# Redesigning a minibinder against a leucine rich repeat variant

The target is a leucine rich repeat variant from Pseudomonadota.

Target sequence: MSESSVTPTAEQIRAYKARELDDRLALALAVEPDEVTRHLIVFEEQWMQVRCYFARRLDLRPGEVDAFLADDDHVIRLCVAKRQDLSPEQIARCVADRDPNVRHAIARHPGLTEAQRAGLADDEDEIVRQAAARGPREMRTRQRPDQAVLVR

Starting binder sequence: MDESVALLKRYAKRFLGPDYPIDEKKFEKKAKKLLKKAKAEAPDVDLDDIADDFFEKLSFAVFDKKKIKSLDAFFEILEDNLPIILDSLQQ

Predicted complex (target, then binder):
Amino acid sequence: MSESSVTPTAEQIRAYKARELDDRLALALAVEPDEVTRHLIVFEEQWMQVRCYFARRLDLRPGEVDAFLADDDHVIRLCVAKRQDLSPEQIARCVADRDPNVRHAIARHPGLTEAQRAGLADDEDEIVRQAAARGPREMRTRQRPDQAVLVR
Amino acid sequence: MDESVALLKRYAKRFLGPDYPIDEKKFEKKAKKLLKKAKAEAPDVDLDDIADDFFEKLSFAVFDKKKIKSLDAFFEILEDNLPIILDSLQQ
Repeated sequence: MSESSVTPTAEQIRAYKARELDDRLALALAVEPDEVTRHLIVFEEQWMQVRCYFARRLDLRPGEVDAFLADDDHVIRLCVAKRQDLSPEQIARCVADRDPNVRHAIARHPGLTEAQRAGLADDEDEIVRQAAARGPREMRTRQRPDQAVLVR
Repeated sequence: MDESVALLKRYAKRFLGPDYPIDEKKFEKKAKKLLKKAKAEAPDVDLDDIADDFFEKLSFAVFDKKKIKSLDAFFEILEDNLPIILDSLQQ
């Protein structure tokens, strides 16, 4: 019973890639996307915009968060770096991210170790240093905005 | 307040570019007006959390190919997204 083991068929991939952008965005924003759709968006989607909306979902699974932290585009990594439920390993990846915007996003995370905060306080980027100096952000009862309420 | 204004100015330099000539007085006036509006509408919300969420919306705007070419465009993005940010932070 592992949703991560669902592999789309070639026909399912072709059908997905035949959809227009708006249709794919609707799938990314669906209340309960099915397992094949999740896999297609996380691993097969070429349009960064679709991945970006999906990366902001509250219901991402740990393997999906890991995949997005490996995304080449820093905006995708930024979306998941703001999650309050990151594991220590995921936090460490964000702390070491090559992009200062991602490092800024993690700099006030309550899960940082003191060593990680001290390192970011010496970061080459001034915005990162200032964020680290402010100390940890209080945990919110809600995660980042733009979740499932993007329907107009 | 002054710290949040300074943070927004660093965001502006990041997104408009280091060579963009920011009118300091105009910037401070618009930023303070925006942050005072935010504080009035959500007095229990930390201005730094609002600023962090502004950074995300600015990053998203660049991704959506909205070019931030002027100070007015910068503040338009912040103003357009403020209600969404405050709604999220208060729930």

Every structure and every verdict on binding here is computed, not measured.

## Step 1: F to E at position 60

Binder F60, in helix 3, rests against the target's C52, Y53 and R56. Replacing it with E lowers predicted affinity, so the starting sequence remains the working design. The variant has no reliable pose. Although E could pair with R56, it probably cannot replace the broad nonpolar surface of the ring.

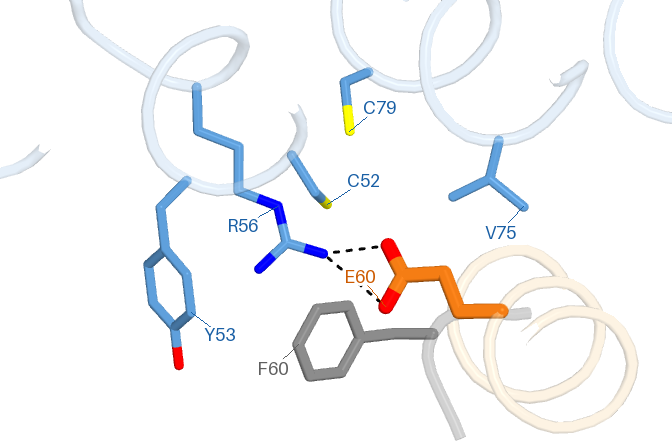
F to E at position 60 near target C52, Y53 and R56, with the old side chain gray, the new one orange and target residues blue. Only one of the repeated predictions is pictured each time, with dashes for its possible hydrogen bonds; only those that persist from model to model count as bonds in the text.

## Step 2: E to R at position 3

In binder helix 1, E3 forms a salt bridge with target R134. With R in its place, the modelled interaction gets weaker, and the replacement is dropped. No convincing pose emerges, plausibly because an attractive pair becomes two positive charges facing each other.

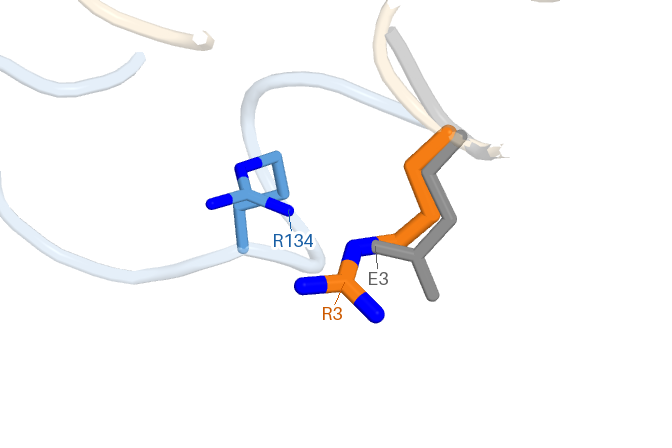
E to R at position 3, overlaid on the earlier pose beside target R134.

## Step 3: D to E at position 52, F to Q at position 55

Both positions lie in binder helix 3. D52 has a backbone hydrogen bond with target K82 and a salt bridge with R137, while F55 has no steady partner. Predicted affinity is essentially unchanged, and neither replacement is kept.

E52 lies against target H104 and pairs with R108, R134 and R137, while Q55 grazes L78 and N101. Binder D53 also picks up target R137. This basic patch seems to accept either acid, though extra salt bridges bring no net gain here.

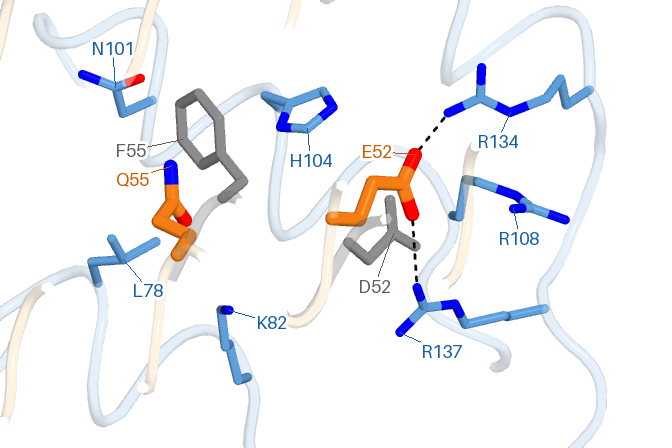
D to E at position 52 and F to Q at position 55, with target L78, K82, N101, H104, R108, R134 and R137.

## Step 4: D to E at position 48, E to D at position 56

In the same helix, binder D48 pairs with target R134, and binder E56 with target R56, K82 and R144. The modelled interface holds about level, so the working design stays.

The binder shifts: E48 keeps R134, while the shorter D56 retains only K82. Binder D52 and D53 gain bridges to target R134 and R137, and binder K57 escapes the like charge of target R56. Preserving charge probably lets the network rearrange at little cost.

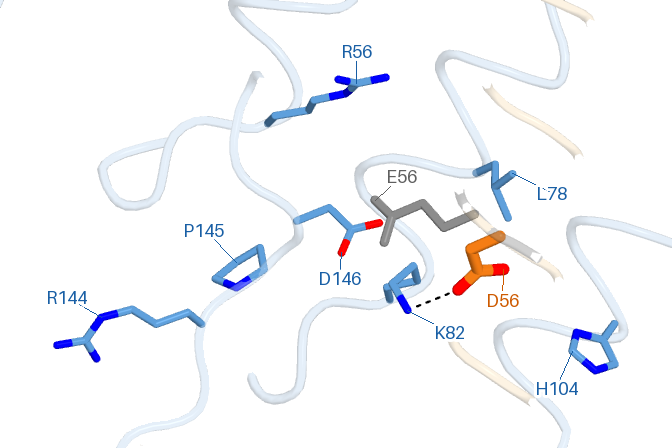
E to D at position 56, with target R56, K82 and R144.

## Step 5: D to E at position 53, F to W at position 60

Binder D53, also in helix 3, has no lasting target contact, whereas F60 covers target C52, Y53 and R56. Predicted affinity falls, and the pair is discarded. The variant's placement is uncertain. W may be too bulky for the spot F occupies, but its effect cannot be separated from that of E53.

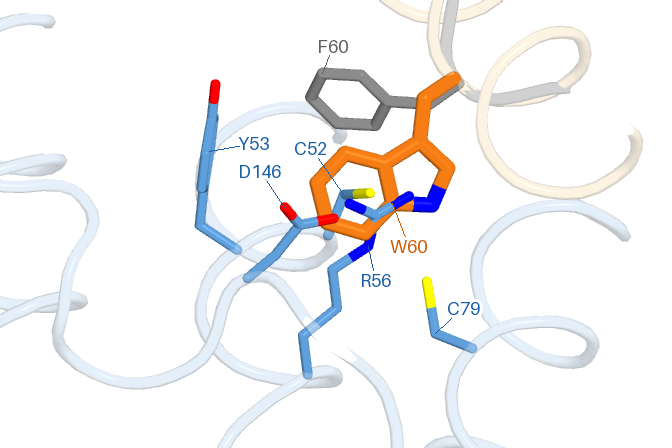
F to W at position 60, overlaid on the earlier pose near target C52, Y53 and R56.

## Step 6: R to E at position 10, D to N at position 49

R10 in binder helix 1 leans on target I127, and D49 in helix 3 forms a salt bridge with target R137. Together the replacements make the modelled interface deteriorate, and they are set aside. There is no dependable pose, but either could be costly: E10 brings negative charge toward target E126, and N49 cannot form a salt bridge.

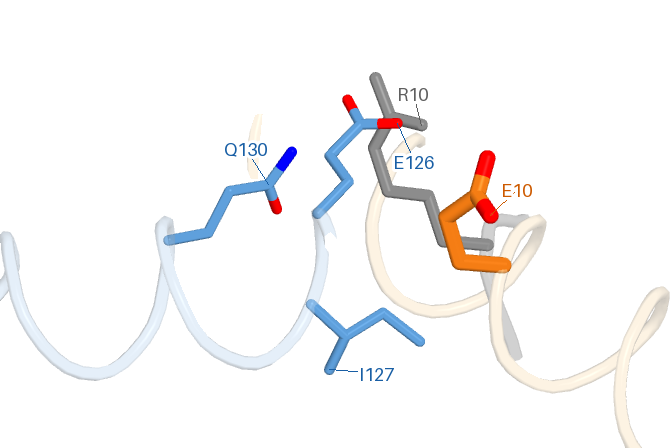
R to E at position 10, with target E126, I127 and Q130.

## Step 7: L to R at position 7, F to L at position 63

L7 in binder helix 1 just brushes target I127. F63 in helix 3 sits against target M48, Q49, C52 and V75. The modelled interaction weakens, leaving the working design as it was. No clear pose results. A charge beside nonpolar I127 or the loss of a flat ring at 63 could be responsible.

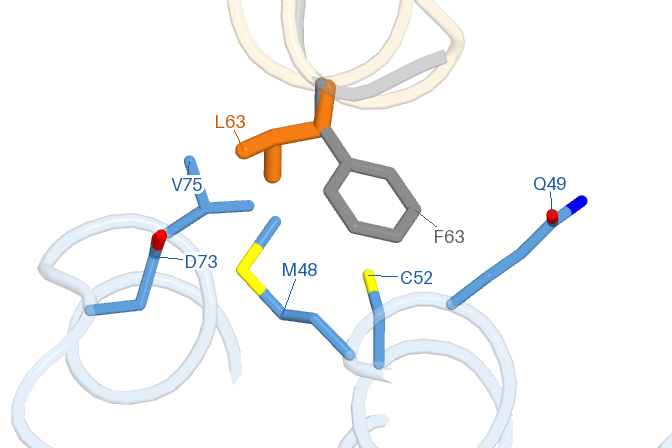
F to L at position 63, overlaid on the earlier pose near target M48, Q49, C52 and V75.

## Step 8: D to W at position 87, Q to W at position 91

D87 in binder helix 4 has no regular partner, and the terminal Q91 only skims target T141 and R142. Predicted affinity drops, so neither W stays. The variant lacks a trustworthy pose, and such sparse original contacts do not explain the loss.

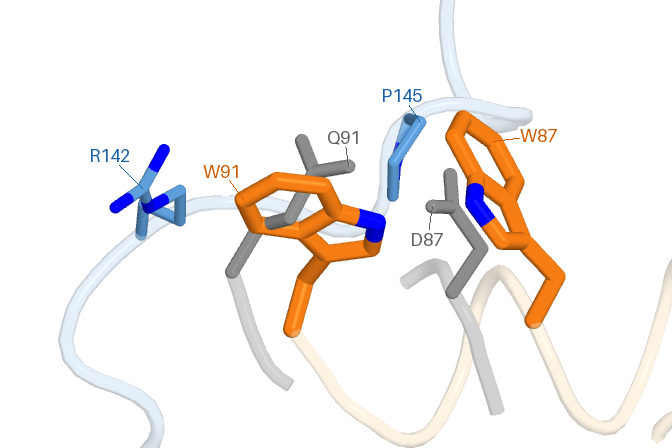
D to W at position 87 and Q to W at position 91, with target R142 and P145.

## Step 9: F to H at position 63, I to E at position 84

Binder F63 contacts target M48, Q49, C52 and V75, while I84 in helix 4 lightly touches target D146. The modelled interface improves, and this variant becomes the working design.

In a shifted pose, H63 keeps M48 and Q49, and E84 has only glancing contact with target Y53, P145 and D146. Elsewhere, binder D46 gains a salt bridge to target R137, and binder D48 settles against target H104. The benefit may come from this repositioning, and neither replacement can be credited alone.

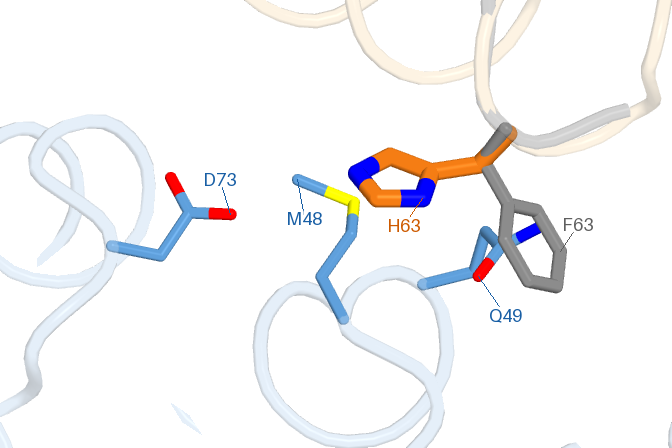
F to H at position 63 near target M48, Q49 and D73, with the old binder overlaid on the new pose.

## Step 10: R to K at position 10, E to I at position 84

Binder R10 now pairs with target D125 and lies on I127, while E84 skims target Y53, P145 and D146. Predicted affinity declines, so R10 and E84 remain.

The pose moves, K10 turns to target E126 and Q130, and I84 finds no steady partner. Binder R14 takes over D125 and, with binder Y11, contacts I127. However, binder E3 loses target Q130 and R134, and binder D46 loses target R108. Those losses may outweigh the gains.

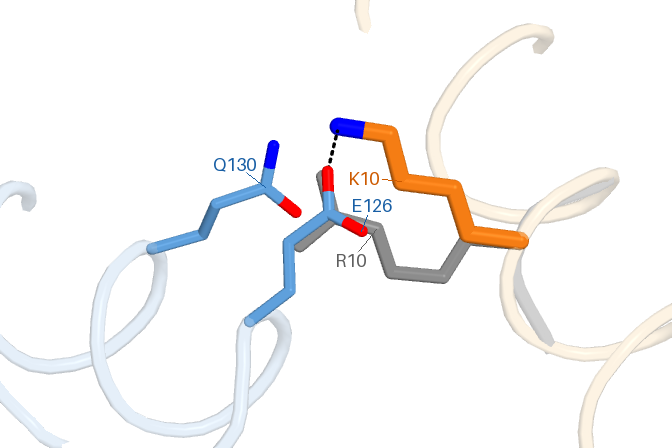
R to K at position 10 near target E126 and Q130, with the old binder overlaid on the new pose.

## Step 11: A to K at position 6

A6 in binder helix 1 makes only faint contact with target I127. With K there, the modelled interaction gets much weaker, and A is retained. No reliable pose is found. The long side chain may be hard to accommodate in this particular design, though the contacts do not establish why.

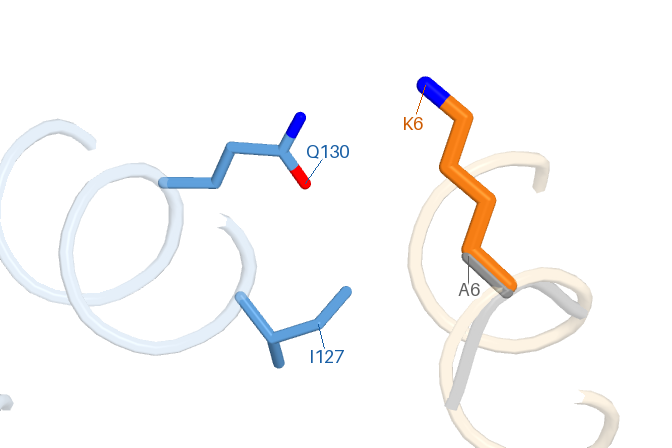
A to K at position 6, overlaid on the earlier pose near target I127 and Q130.

## Step 12: D to F at position 46

From a binder loop, D46 forms salt bridges with target R108 and R137. Predicted affinity falls sharply with F, which is rejected. The complex has no well-defined pose, probably because a nonpolar ring cannot balance two positive charges.

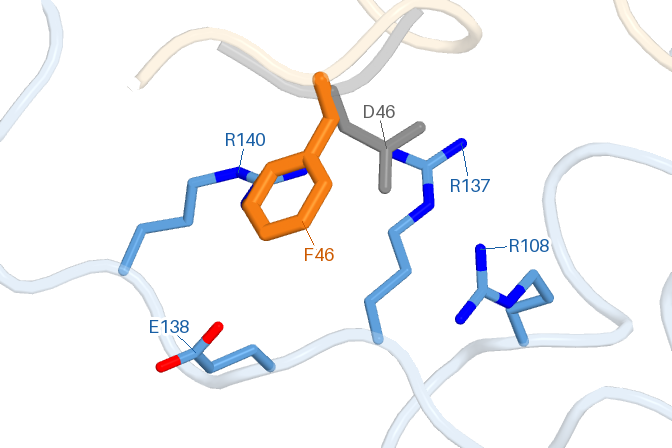
D to F at position 46, with target R108 and R137.

## Step 13: E to G at position 56, L to H at position 89

Binder E56 touches target C52 and pairs with R56. L89 in helix 4 lies against target R140 and R142, with a backbone hydrogen bond to R140. The modelled interface deteriorates, and both replacements are abandoned.

G56 offers target R56 only a backbone hydrogen bond, and H89 holds R140 but not R142. As the pose shifts, binder D46 trades target R137 for R134, while binder D53 and F55 lose target R142 and H74, respectively, despite some new contacts elsewhere. Removing the acid may hurt, as may placing flexible G in a helix, but H89 could contribute too.

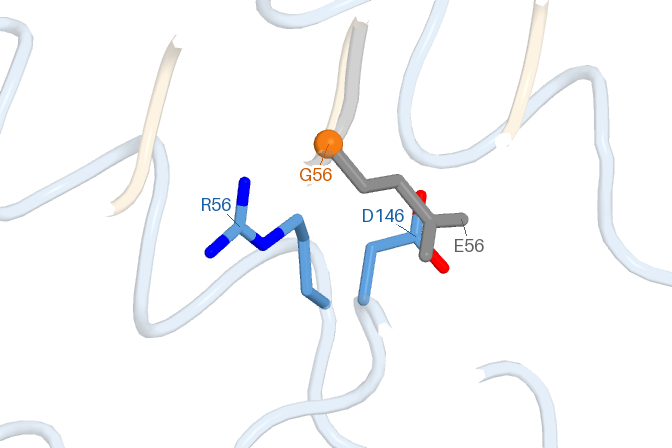
E to G at position 56 near target R56 and D146, with the old binder overlaid on the new pose.

## Step 14: D to N at position 46

This replacement again concerns the binder's loop partner for target R108 and R137. The modelled interaction becomes far weaker, so D46 stays. Again no pose is dependable. N is nearly the size of D but neutral, so together with the F variant it suggests that the negative charge is what matters.

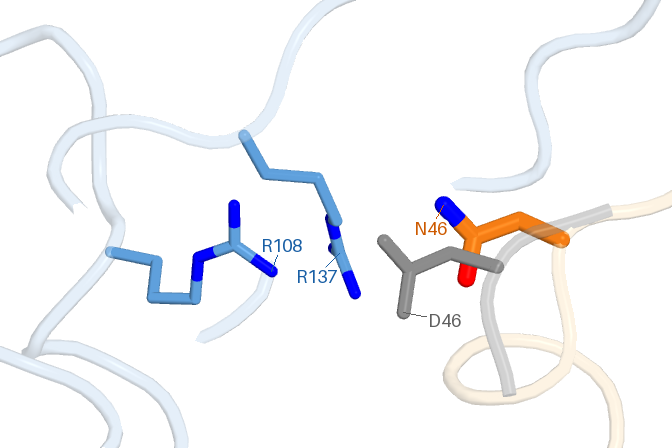
D to N at position 46, with target R108 and R137.

## Step 15: F to H at position 55

In the working design, binder F55 nestles against target H74, V75, L78 and N101. Predicted affinity rises, and H55 is carried forward.

H55 still contacts H74, V75 and N101 and adds a hydrogen bond to H74. That appears to outweigh losing L78, along with the links from binder D48 to target R108 and binder H63 to target Q49. A polar ring probably suits this partly polar patch; Q, tried with another replacement in the earlier pose, only grazed it.

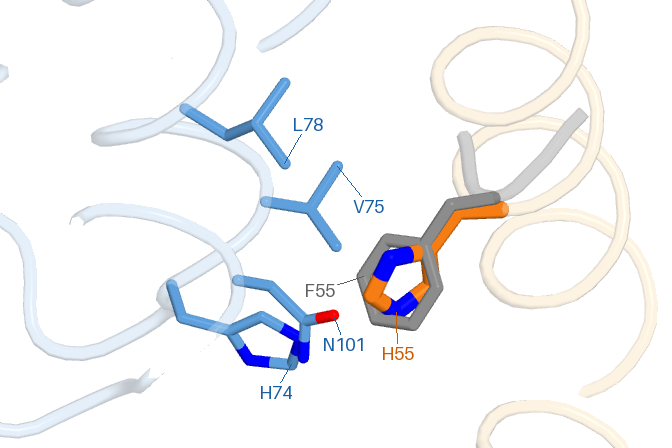
F to H at position 55, with target H74, V75, L78 and N101.

## Step 16: A to K at position 6, S to E at position 88

Binder A6 now rests on target I127, and S88 in helix 4 hydrogen-bonds to target R56. The modelled interaction gets stronger, and both replacements join the working design.

K6 keeps I127 and forms a salt bridge with target E126. E88 pairs with target R56 and lies against P145, while binder D64 loses a hydrogen bond to target Q49. Both new charges meet opposite ones, which may explain the gain. Yet K6 alone sharply lowered predicted affinity in step 11, so its effect seems to depend on H55, E88 or both.

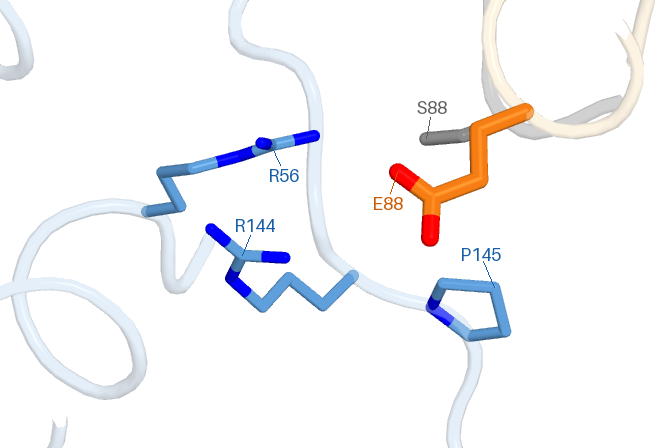
S to E at position 88, with target R56, R144 and P145.

## The resulting design

The best design carries K6, H55, H63, E84 and E88. Its predicted affinity is far above that of the start, and its interface is modelled with confidence.

Final binder sequence: MDESVKLLKRYAKRFLGPDYPIDEKKFEKKAKKLLKKAKAEAPDVDLDDIADDFHEKLSFAVHDKKKIKSLDAFFEILEDNLPEILDELQQ

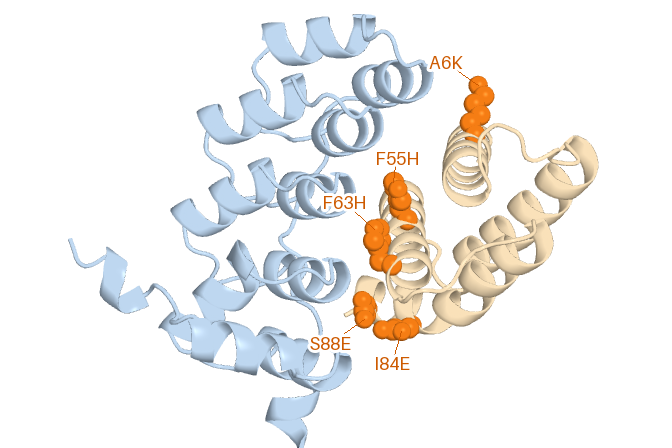
The final complex, with the target pale blue, the binder pale orange and side chains that differ from the start as orange spheres.

## What the predictions favor

The predictions favor acidic binder residues across the target's basic surface. D46, facing target R108 and R137, is the clearest case, followed by E3 at target R134. Binder D48, D49, D52 and D53 extend the network to target K82 and R142, while binder E56 and E88 share target R56.

Around target D99, D125 and E126, the preference appears to reverse: binder R14, R10 and K6, respectively, supply positive charge, though K6 depends on context. Binder L7 covers neighboring target I127.

Rings carry much of the packing: binder F60 against target M48, Q49, C52 and Y53, and binder H55 hydrogen-bonding to target H74. The predictions argue against neutralizing position 46, reversing the charge at 3 or putting an acid at 60. Paired replacements also suggest caution with G at 56, W at 60, 87 or 91, and any departure from R at 10.